# Tuning an antibody against a cupredoxin domain protein

The target was a cupredoxin domain-containing protein from Sphingomonadaceae: MAWSRAIAHVSVAAVLFAVTGEAAGESVSGRQSRTFTIVIDKMAFGSASPDLRVGDAVVWINRDLFRHTATALDKSFDVDLEPGKSARITLTRPGVIAFVCRYHPGMKGKLQVHERR

The starting antibody Fv, numbered sequentially along each chain, was: VH: DVQLQESGPSLVKPSQTLSLTCSVTGDSISGGAWSWIRKFPGNRLEYMGFVESGDTAYYNPSLKSRISITRDTSKNQYYLDLNSVTTEDTATYYCANLSRNYWGQGTLVTVSA VL: DIVLTQSPATLSVTPGNSVSLSCRASQSIFKELHWYQQKSHESPRLLIKYASTLQSGIPSRFSGSGSGTDFTLSINSVETEDFGMYFCQQMLGPPITFGGGTKLEIK

Here is the predicted structure of the unmutated complex.
């Protein structure tokens, strides 16, 4: 039986986990970049936020029991994650960035990255 | 210190359901993937399946119609139910968490009339 | 399913000599292969992760090599406590599969 469920996440949970002082610790000067989470599970990438911008961070979390990568085709990022591991990248280019898992044909996704305002 | 301990019957009759419990101490089963693996006479290992958070389970296709793996996070236990057993299901059954390298001691289950 | 074929099925060795155990995968699994030792009446013991990463507490006489489809577990200067079964396991994707095992026994 093949796995049939995918977990799609657009989440600021890592931001909430790291920043409980959103009223006190996040001044106007600190809001120029945000952190978004993409969960890998069940042989699939979770959904990416439609609101990504240059300068934002993406935290990749591998909740699957298999090793996965998130590897940009334009080579702007490459994270290789054992089960249970996570890694952070910073988005440096606007546009549509296609990415794959190098271990699993058919595992693909896209990031839509907007210009920094 | 993490311990996984299998419990259940050592003898099951053909056509019945084999039911085993894995009791976990020293770590929580609320996260991660928690597996059942069996070793047949003749030393062949078979990965049976796992249960993970959200109570989603994955089963080896060879067992799909007969197997259920479930958990009770309040008891920190997870379970194997294998339906309609035959003598070919005689094996030592292990609970395990492969990514964390946890293994139980194993329990021999004999299926015999 | 990804089939792992271990050879030889049985390997007889005099303590002090070195041996190599083979595991071949039916398709490329990159380095997603683990090695276990299992002695009678014991749980499997993880020796090597990801083809070549020796696990903590495992003697340095054990080593692993290979990638793709061909993998080797090597034991330099076999000791008496090394006799038992050895299994390879792929962790590339579901279903997880094991090799048929190699029995290492005293010559």
């Amino acid at each position: 039986m093949a796995w049939s469920r995918a977990i799609a996440h657009v989440s600021v949970a890592a931001v909430l986990f790291a920043v409980t002082g959103e009223a006190a610790g996040e001044s106007v000067s600190g809001r120029q970049s945000r952190t978004f989470t993409i969960v890998i599970d069940k042989m699939a990438f979770g959904s990416a936020s439609p609101d990504l911008r240059v300068g934002d961070a993406v935290v990749w979390i591998n909740r699957d029991l298999f090793r996965h990568t998130a590897t940009a085709l334009d080579k702007s990022f490459d994270v290789d994650l054992e089960p249970g591991k996570s890694a952070r990248i910073t988005l440096t280019r606007p546009g549509v960035i296609a990415f794959v898992c190098r271990y699993h044909p058919g595992m693909k996704g896209k990031l839509q990255v907007h210009e920094r305002r | 210190d993490v311990q996984l301990q299998e419990s259940g019957p050592s003898l099951v009759k053909p056509s019945q359901t084999l039911s085993l419990t894995c009791s976990v101490t020293g770590d929580s089963i609320s996260g991660g993937a928690w597996s059942w693996i069996r070793k047949f006479p003749g030393n062949r290992l078979e990965y049976m399946g796992f249960v993970e958070s959200g109570d989603t389970a994955y089963y080896n296709p060879s067992l799909k119609s007969r197997i259920s793996i479930t958990r009770d996070t309040s008891k920190n236990q997870y379970y194997l139910d294998l339906n309609s057993v035959t003598t070919e299901d005689t094996a030592t059954y292990y609970c395990a968490n492969l990514s964390r390298n946890y293994w139980g001691q194993g329990t021999l289950v004999t299926v015999s009339a | 399913d990804i089939v792992l074929t271990q050879s030889p099925a049985t390997l007889s060795v005099t303590p002090g000599n070195s041996v190599s155990l083979s595991c071949r995968a039916s398709q490329s699994i990159f380095k997603e292969l683990h090695w276990y030792q299992q002695k009678s009446h014991e749980s499997p013991r993880l020796l090597i992760k990801y083809a070549s990463t020796l696990q903590s507490g495992i003697p340095s006489r054990f080593s692993g090599s290979g990638s793709g489809t061909d993998f080797t577990l090597s034991i330099n200067s076999v000791e008496t406590e090394d006799f038992g079964m050895y299994f390879c396991q792929q962790m590339l994707g579901p279903p997880i599969t094991f090799g048929g095992g190699t029995k290492l026994e005293i010559k």

Every structure here, and every gain, loss or tie in binding, was computed rather than measured.

## Mutant 1

With heavy Tyr58Trp and light Met91Arg, the antibody was predicted to grip the target about as well as the starting design, its parent. Tyr58 had rested against target Lys42, but the tryptophan found no steady partner. Arg91 gave up methionine's contact with target Leu65 and only grazed target Phe66. The pose shifted, and the contacts did not explain the tie.

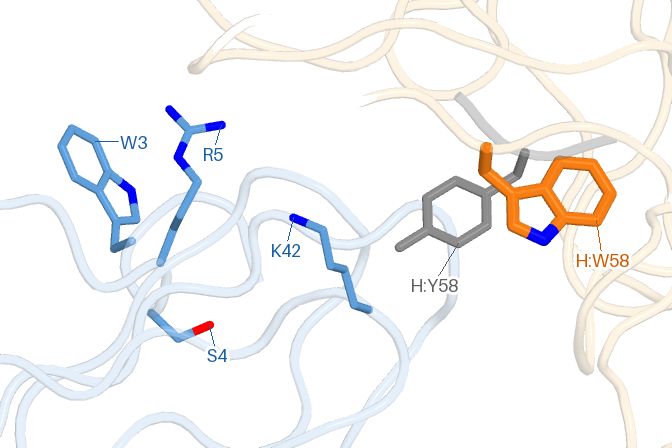
Heavy Tyr58Trp with target Trp3, Arg5 and Lys42, showing the old side chain in gray, the new in orange and the target's residues in blue. These views use one predicted model apiece and draw its polar contacts as dashes; the text follows the consensus of the predictions, so the two can differ.

## Mutant 2

The heavy Thr56Ile, light Leu92Phe variant seemed, in the model, to bind less strongly than the parent. Ile56 hardly reached target Lys42, where threonine had packed. Phe92 kept the backbone hydrogen bond to target His104 and leaned on both His104 and Tyr103. However, the pose moved and light Ile96 lost target Leu65, which may have outweighed that gain.

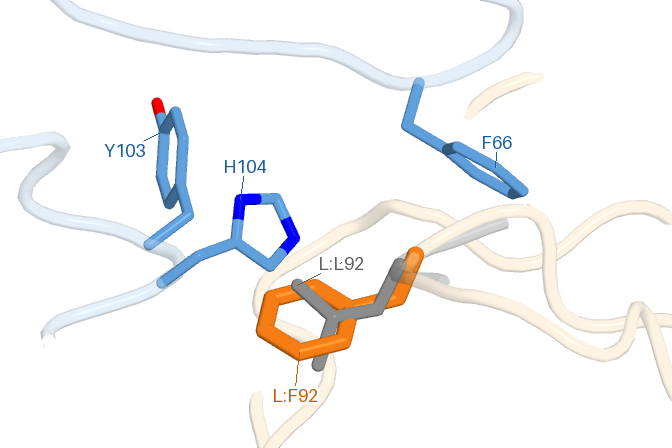
Light Leu92Phe with target Phe66, Tyr103 and His104.

## Mutant 3

Heavy Tyr59Leu with light Glu32Ile and Tyr50Phe was expected to bind on par with the parent. Heavy 59 made no steady contact either way, and light Phe50 sat against target Arg67 and Glu82 as tyrosine had. Ile32 lost the salt bridge to Arg67 but kept the packing and added target Tyr103. In the shifted pose, light Met91 also reached target Phe66, so new packing perhaps offset the lost charge pair.

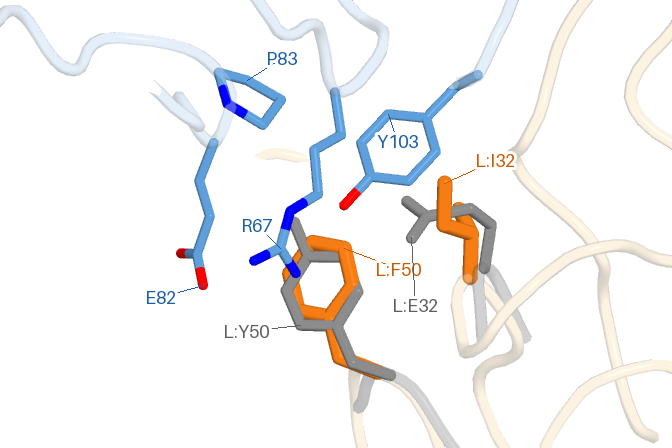
Light Tyr50Phe and Glu32Ile with target Arg67, Glu82 and Tyr103.

## Mutant 4

Heavy Ala33Ile and Thr56Asp produced tighter predicted binding than the parent. Alanine in CDR-H1 had only brushed target Leu65, whereas the longer isoleucine packed against Asp64 and Leu65. In CDR-H2, Asp56 added a salt bridge to its contact with the target's positively charged Lys42. The pose shifted, and either swap could have helped. This mutant became the parent.

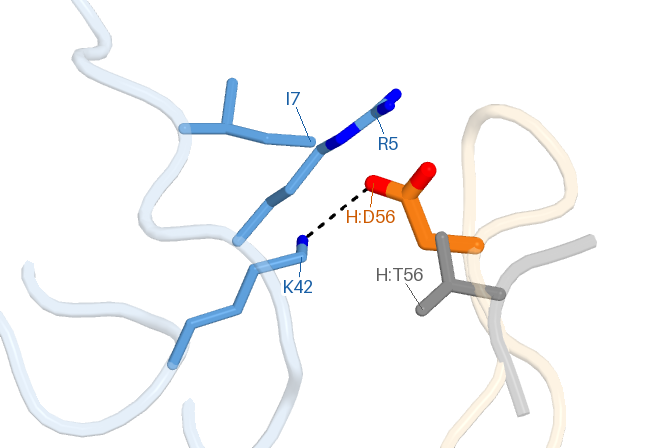
Heavy Thr56Asp with target Arg5, Ile7 and Lys42.

## Mutant 5

With heavy Glu52Arg and Ser99Leu, the modelled grip improved on the parent's. Glu52 had paired with target Lys42 while sitting near the like-charged Asp41. Arginine reversed that arrangement, bridging to Asp41 near Lys42, and also hydrogen-bonded to the backbone of target Arg63. With heavy Asp56 available for Lys42, the trade was plausibly affordable.

In CDR-H3, serine had just skimmed target Pro83, while leucine gave both Pro83 and Leu65 a hydrophobic partner. Both swaps were carried forward.

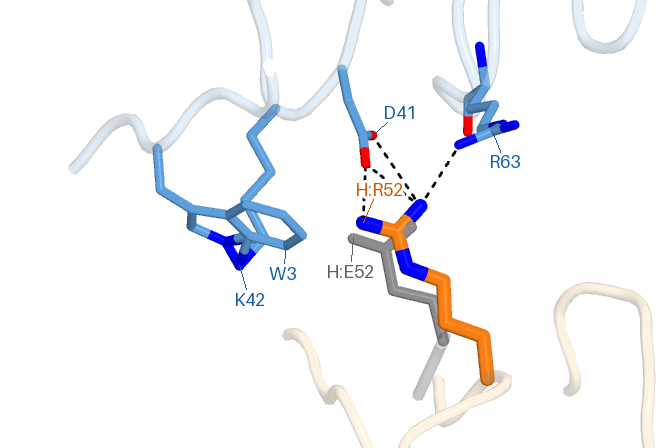
Heavy Glu52Arg with target Asp41, Lys42 and Arg63.

## Mutant 6

The light Glu32Tyr, Gly93Tyr variant appeared to bind far less strongly than the parent in the prediction. Glu32 had lain against target Arg67, and Tyr32 packed and hydrogen-bonded with both Arg67 and Tyr103. Gly93 had grazed target Phe66, whereas Tyr93 bonded to the Tyr103 backbone and pressed on His104. Light Leu92 moved its packing from His104 to Tyr103. These richer contacts did not explain the drop.

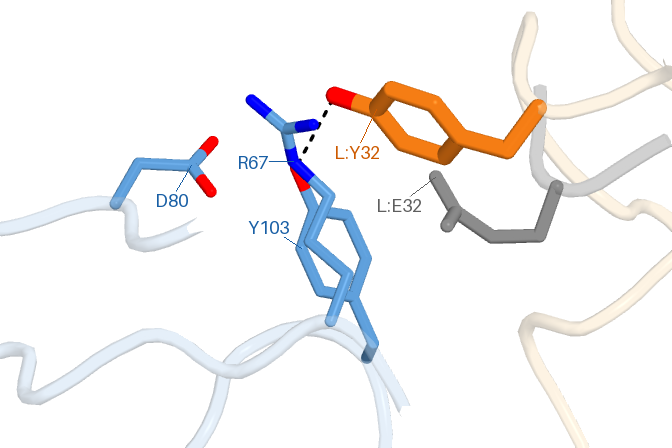
Light Glu32Tyr with target Arg67, Asp80 and Tyr103.

## Mutant 7

Heavy Arg52His with light Pro94Ile and Ile96Leu was expected to bind more weakly than the parent. His52 offered target Asp41 a hydrogen bond in place of a salt bridge and lost the Arg63 backbone, a plausible cost. Ile94 kept target Met43 and Phe66 and added Trp3, while Leu96 stayed on Leu65 and Phe66. The pose shifted, with heavy Asp56 gaining packing on target Lys42 and light Leu92 losing it on His104.

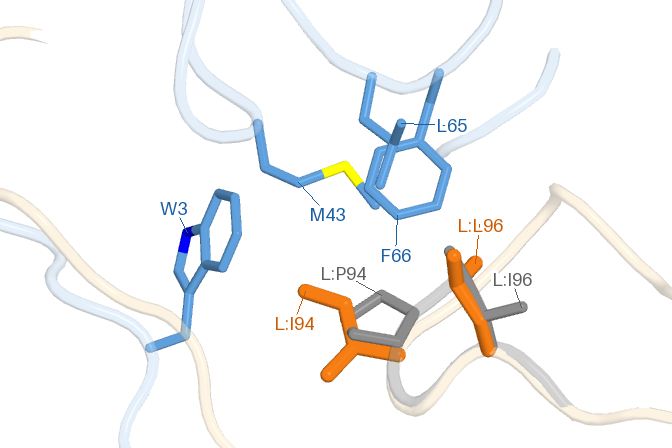
Light Pro94Ile and Ile96Leu with target Trp3, Met43, Leu65 and Phe66, the old binder laid onto the new pose.

## Mutant 8

Light Leu92Thr and Ile96Tyr produced far looser predicted binding than the parent. Leu92 had held target His104, and Ile96 had nestled against target Leu65 and Phe66. The mutant could not be placed reliably on the target, so its contacts were unknown. Tyrosine may have been too bulky for that hydrophobic spot.

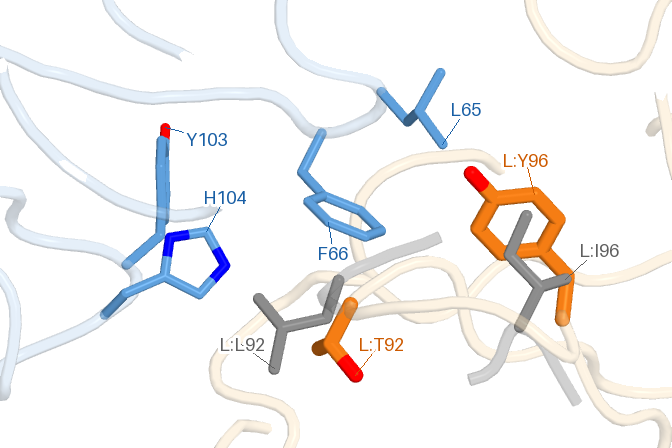
Light Leu92Thr and Ile96Tyr with target Leu65, Phe66, Tyr103 and His104.

## Mutant 9

With light Tyr50His and Leu92Ile, the computed grip stayed about level with the parent's. The smaller His50 kept only a glancing contact with target Glu82. Ile92 moved its packing from target His104 to Tyr103 but preserved the hydrogen bond to His104, which came from the backbone and so needed no particular side chain.

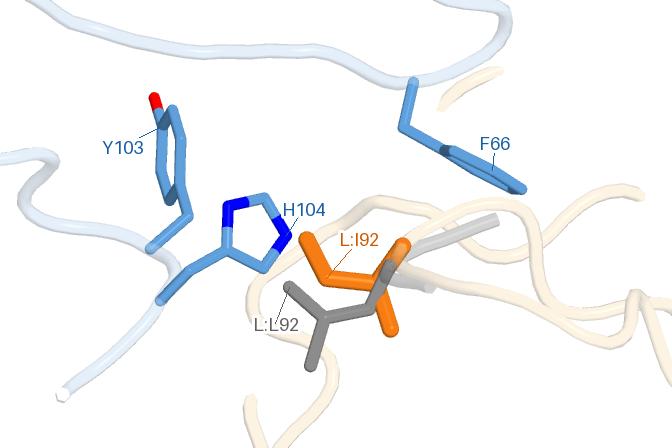
Light Leu92Ile with target Phe66, Tyr103 and His104.

## Mutant 10

The heavy Leu99Arg, light Leu92Ile variant seemed to bind less strongly than the parent in the model. Arg99 kept target Pro83 but lost Leu65, and heavy Asp56 came near the like-charged target Asp41. Ile92 behaved as it had in the previous tie, making arginine the likelier cause, since a charged group is a poor partner for leucine.

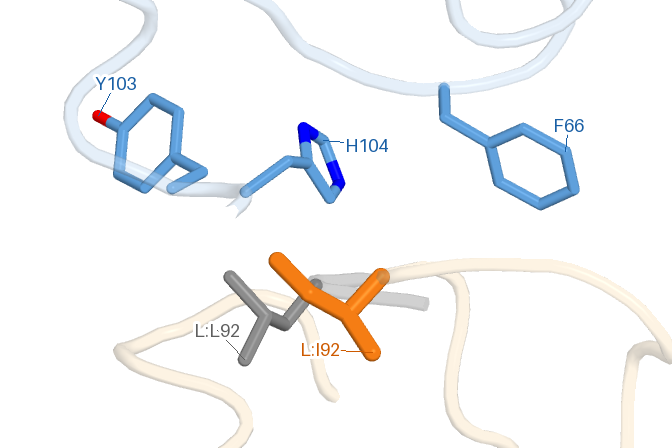
Light Leu92Ile beside target Phe66, Tyr103 and His104.

## Mutant 11

Heavy Arg52Glu with light Pro94Arg was expected to bind far more weakly than the parent. Glu52 gave up the bonds to target Asp41 and Arg63, leaving acid facing acid at Asp41. Arg94 kept target Phe66 but lost Met43, and the pose moved. Either poorly matched charge could have hurt.

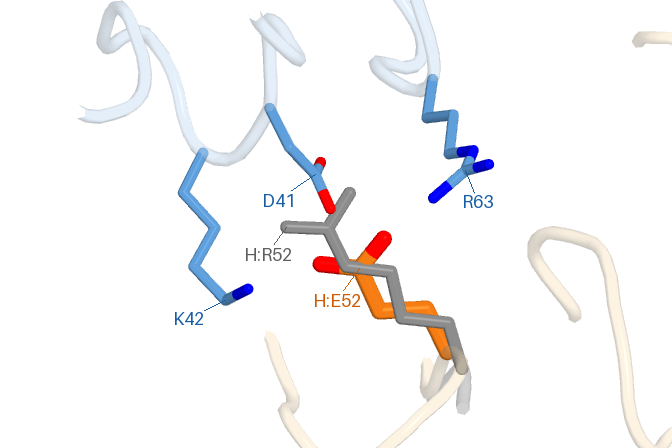
Heavy Arg52Glu with target Asp41, Lys42 and Arg63, the old binder laid onto the new pose.

## Mutant 12

Heavy Leu99Phe and light Phe30Leu produced far looser modelled binding than the parent. Phe99 still met target Leu65 and Pro83, and Leu30 still met target Tyr103. Light Glu32 even gained Tyr103, and light Lys49 formed a salt bridge with target Glu82. Nothing in these contacts accounted for the loss, though both swaps altered side-chain shape.

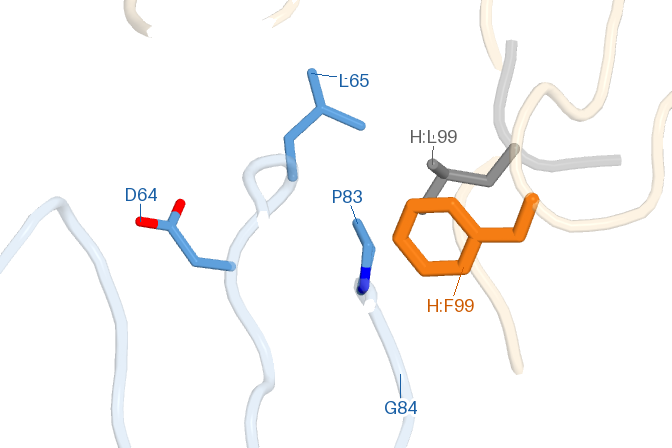
Heavy Leu99Phe with target Asp64, Leu65 and Pro83.

## Mutant 13

With heavy Arg52Tyr and light Gly93Leu, the predicted grip was far worse than the parent's. The uncharged Tyr52 only grazed target Asp41 and Lys42, making neither of arginine's bonds. Leu93 added bulk, yet merely brushed target Met43, Phe66 and His104 in a shifted pose. Firm polar contacts had apparently been traded for very little.

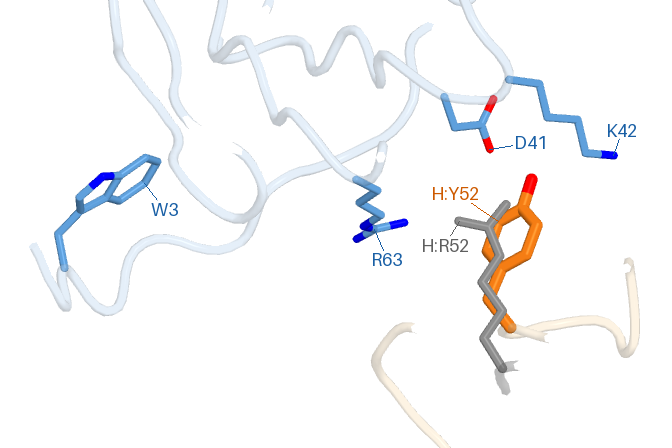
Heavy Arg52Tyr with target Asp41, Lys42 and Arg63.

## Mutant 14

The variant with heavy Ile33Phe, heavy Asp56Glu and light Pro94Leu appeared, by computation, to bind more strongly than the parent. Phe33 covered target Asp64 and Leu65, where the parent's isoleucine had held only Leu65. The longer Glu56 kept the salt bridge to target Lys42, and heavy Arg52 no longer sat near that lysine, perhaps easing repulsion.

Leu94 kept target Phe66 but let go of Met43, and light Ile96 lost Leu65. No single swap could be credited, and all three entered the new parent.

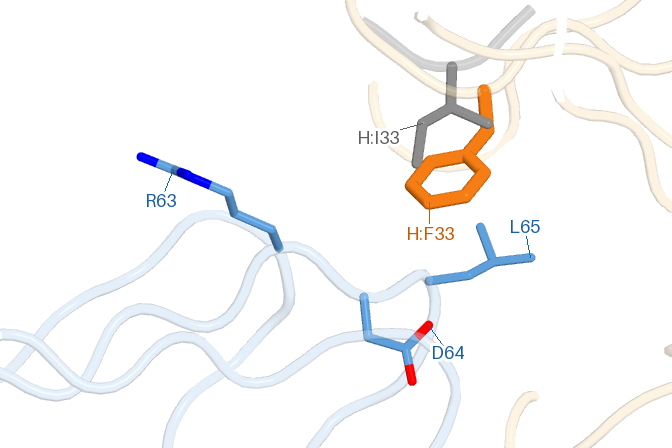
Heavy Ile33Phe with target Arg63, Asp64 and Leu65.

## Mutant 15

Light Tyr50Trp with Leu94Trp was expected to bind more weakly than the parent. Trp50 stayed on target Arg67 and Glu82, while Trp94 kept Phe66 and joined light Ile96 in reaching Leu65. But light Met91 lost Phe66, and heavy Arg52 was again near target Lys42. The large rings may have unsettled their neighbors.

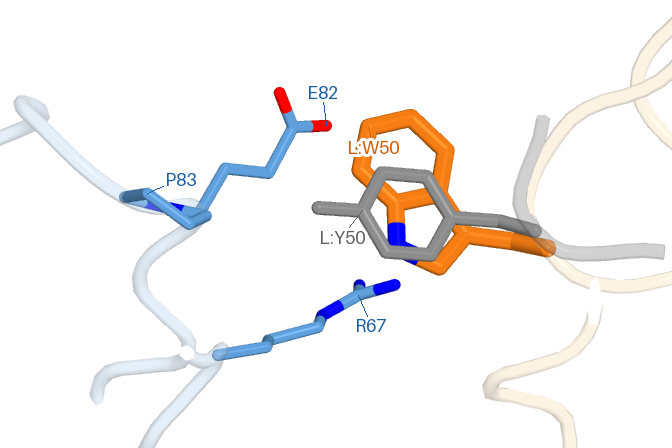
Light Tyr50Trp with target Arg67, Glu82 and Pro83.

## Mutant 16

Heavy Leu99Ile and light Leu94Phe produced looser predicted binding than the parent. Ile99 retained target Leu65 and Pro83, and Phe94 retained Phe66, so the cost may have been indirect. Although light Tyr50 gained a hydrogen bond to target Glu82, light Glu32 lost Arg67, light Met91 lost Phe66, and heavy Arg52 approached Lys42.

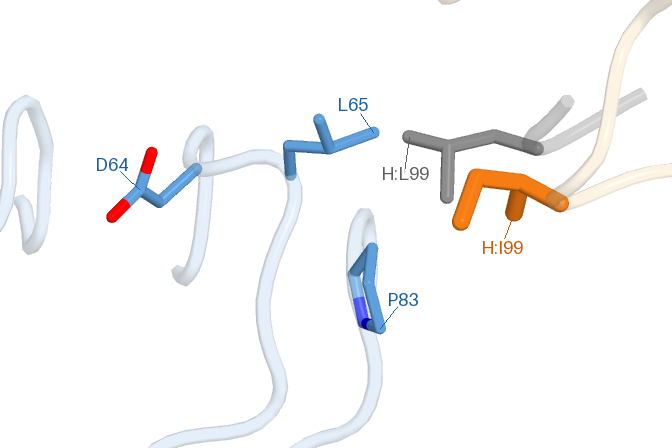
Heavy Leu99Ile with target Asp64, Leu65 and Pro83.

## Mutant 17

With heavy Phe33Ala, heavy Arg52Glu and light Gly93Lys, the modelled grip fell below the parent's. Ala33 lost target Asp64 and scarcely reached Leu65. Glu52 traded target Asp41 and Arg63 for a salt bridge to Lys42, probably redundant given heavy Glu56. Lys93, like glycine, only skimmed target Phe66, and light Ile96 lost its hold on that ring.

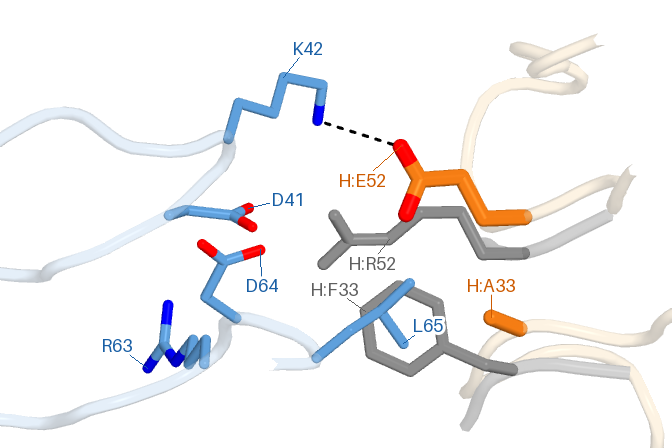
Heavy Arg52Glu and Phe33Ala with target Asp41, Lys42, Arg63, Asp64 and Leu65.

## Mutant 18

The heavy Phe33Ala, light Met91Asn variant seemed to bind less strongly than the parent in the prediction. Alanine again gave up the packing on target Asp64 and Leu65. Asn91 kept target Phe66 but replaced methionine's packing on Leu65 with a hydrogen bond to that residue's backbone. Heavy Arg52 also neared target Lys42. Thinner hydrophobic cover around Leu65 was a plausible cause.

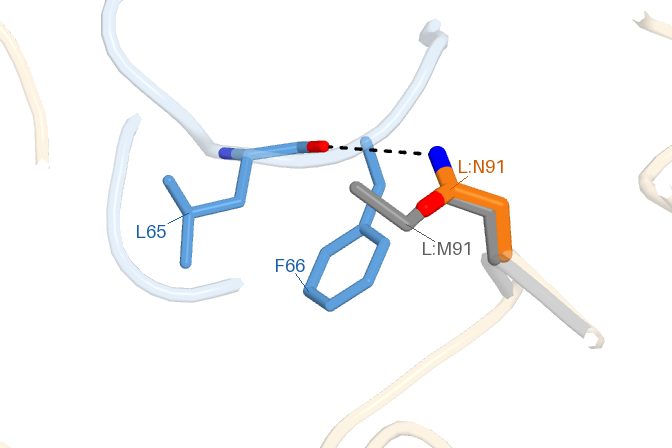
Light Met91Asn with target Leu65 and Phe66, the old binder laid onto the new pose.

## The best design

Mutant 14 was best overall, with a confidently modelled interface and far stronger predicted binding than the start. It differed by heavy Ala33Phe, Glu52Arg, Thr56Glu and Ser99Leu, and light Pro94Leu.

Its sequence was: VH: DVQLQESGPSLVKPSQTLSLTCSVTGDSISGGFWSWIRKFPGNRLEYMGFVRSGDEAYYNPSLKSRISITRDTSKNQYYLDLNSVTTEDTATYYCANLLRNYWGQGTLVTVSA VL: DIVLTQSPATLSVTPGNSVSLSCRASQSIFKELHWYQQKSHESPRLLIKYASTLQSGIPSRFSGSGSGTDFTLSINSVETEDFGMYFCQQMLGLPITFGGGTKLEIK

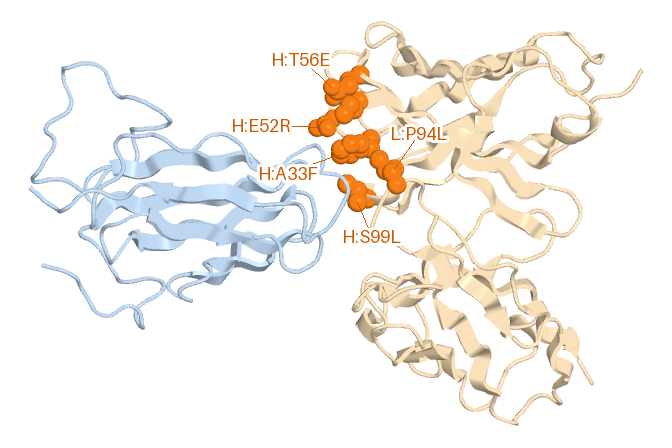
The final complex, with the target in pale blue, the binder in pale orange and side chains that differ from the start as orange spheres.

## What this target wants

The predictions favored hydrophobic cover for the target's Leu65 and Phe66. Heavy Phe33, Phe50 and Leu99 surrounded Leu65, light Leu94 and Ile96 met Phe66, and light Met91 touched both. Beside that patch, they favored a division of charges: arginine at heavy 52 for target Asp41 and the Arg63 backbone, and an acid at heavy 56 for target Lys42.

Light Phe30 and Leu92 held target Tyr103 and His104, while light Glu32 and Tyr50 lay along target Arg67 and Glu82. This edge looked more forgiving, as isoleucine at light 32 or 92 and phenylalanine or histidine at light 50 all appeared in ties.

The predictions argued against replacing heavy Arg52 or Leu99, shrinking heavy 33 to alanine, replacing light Gly93, or putting aromatic rings at light 94 or 96. Swaps always came in combination, so these remain inferences, and extra contacts alone did not reliably improve predicted binding.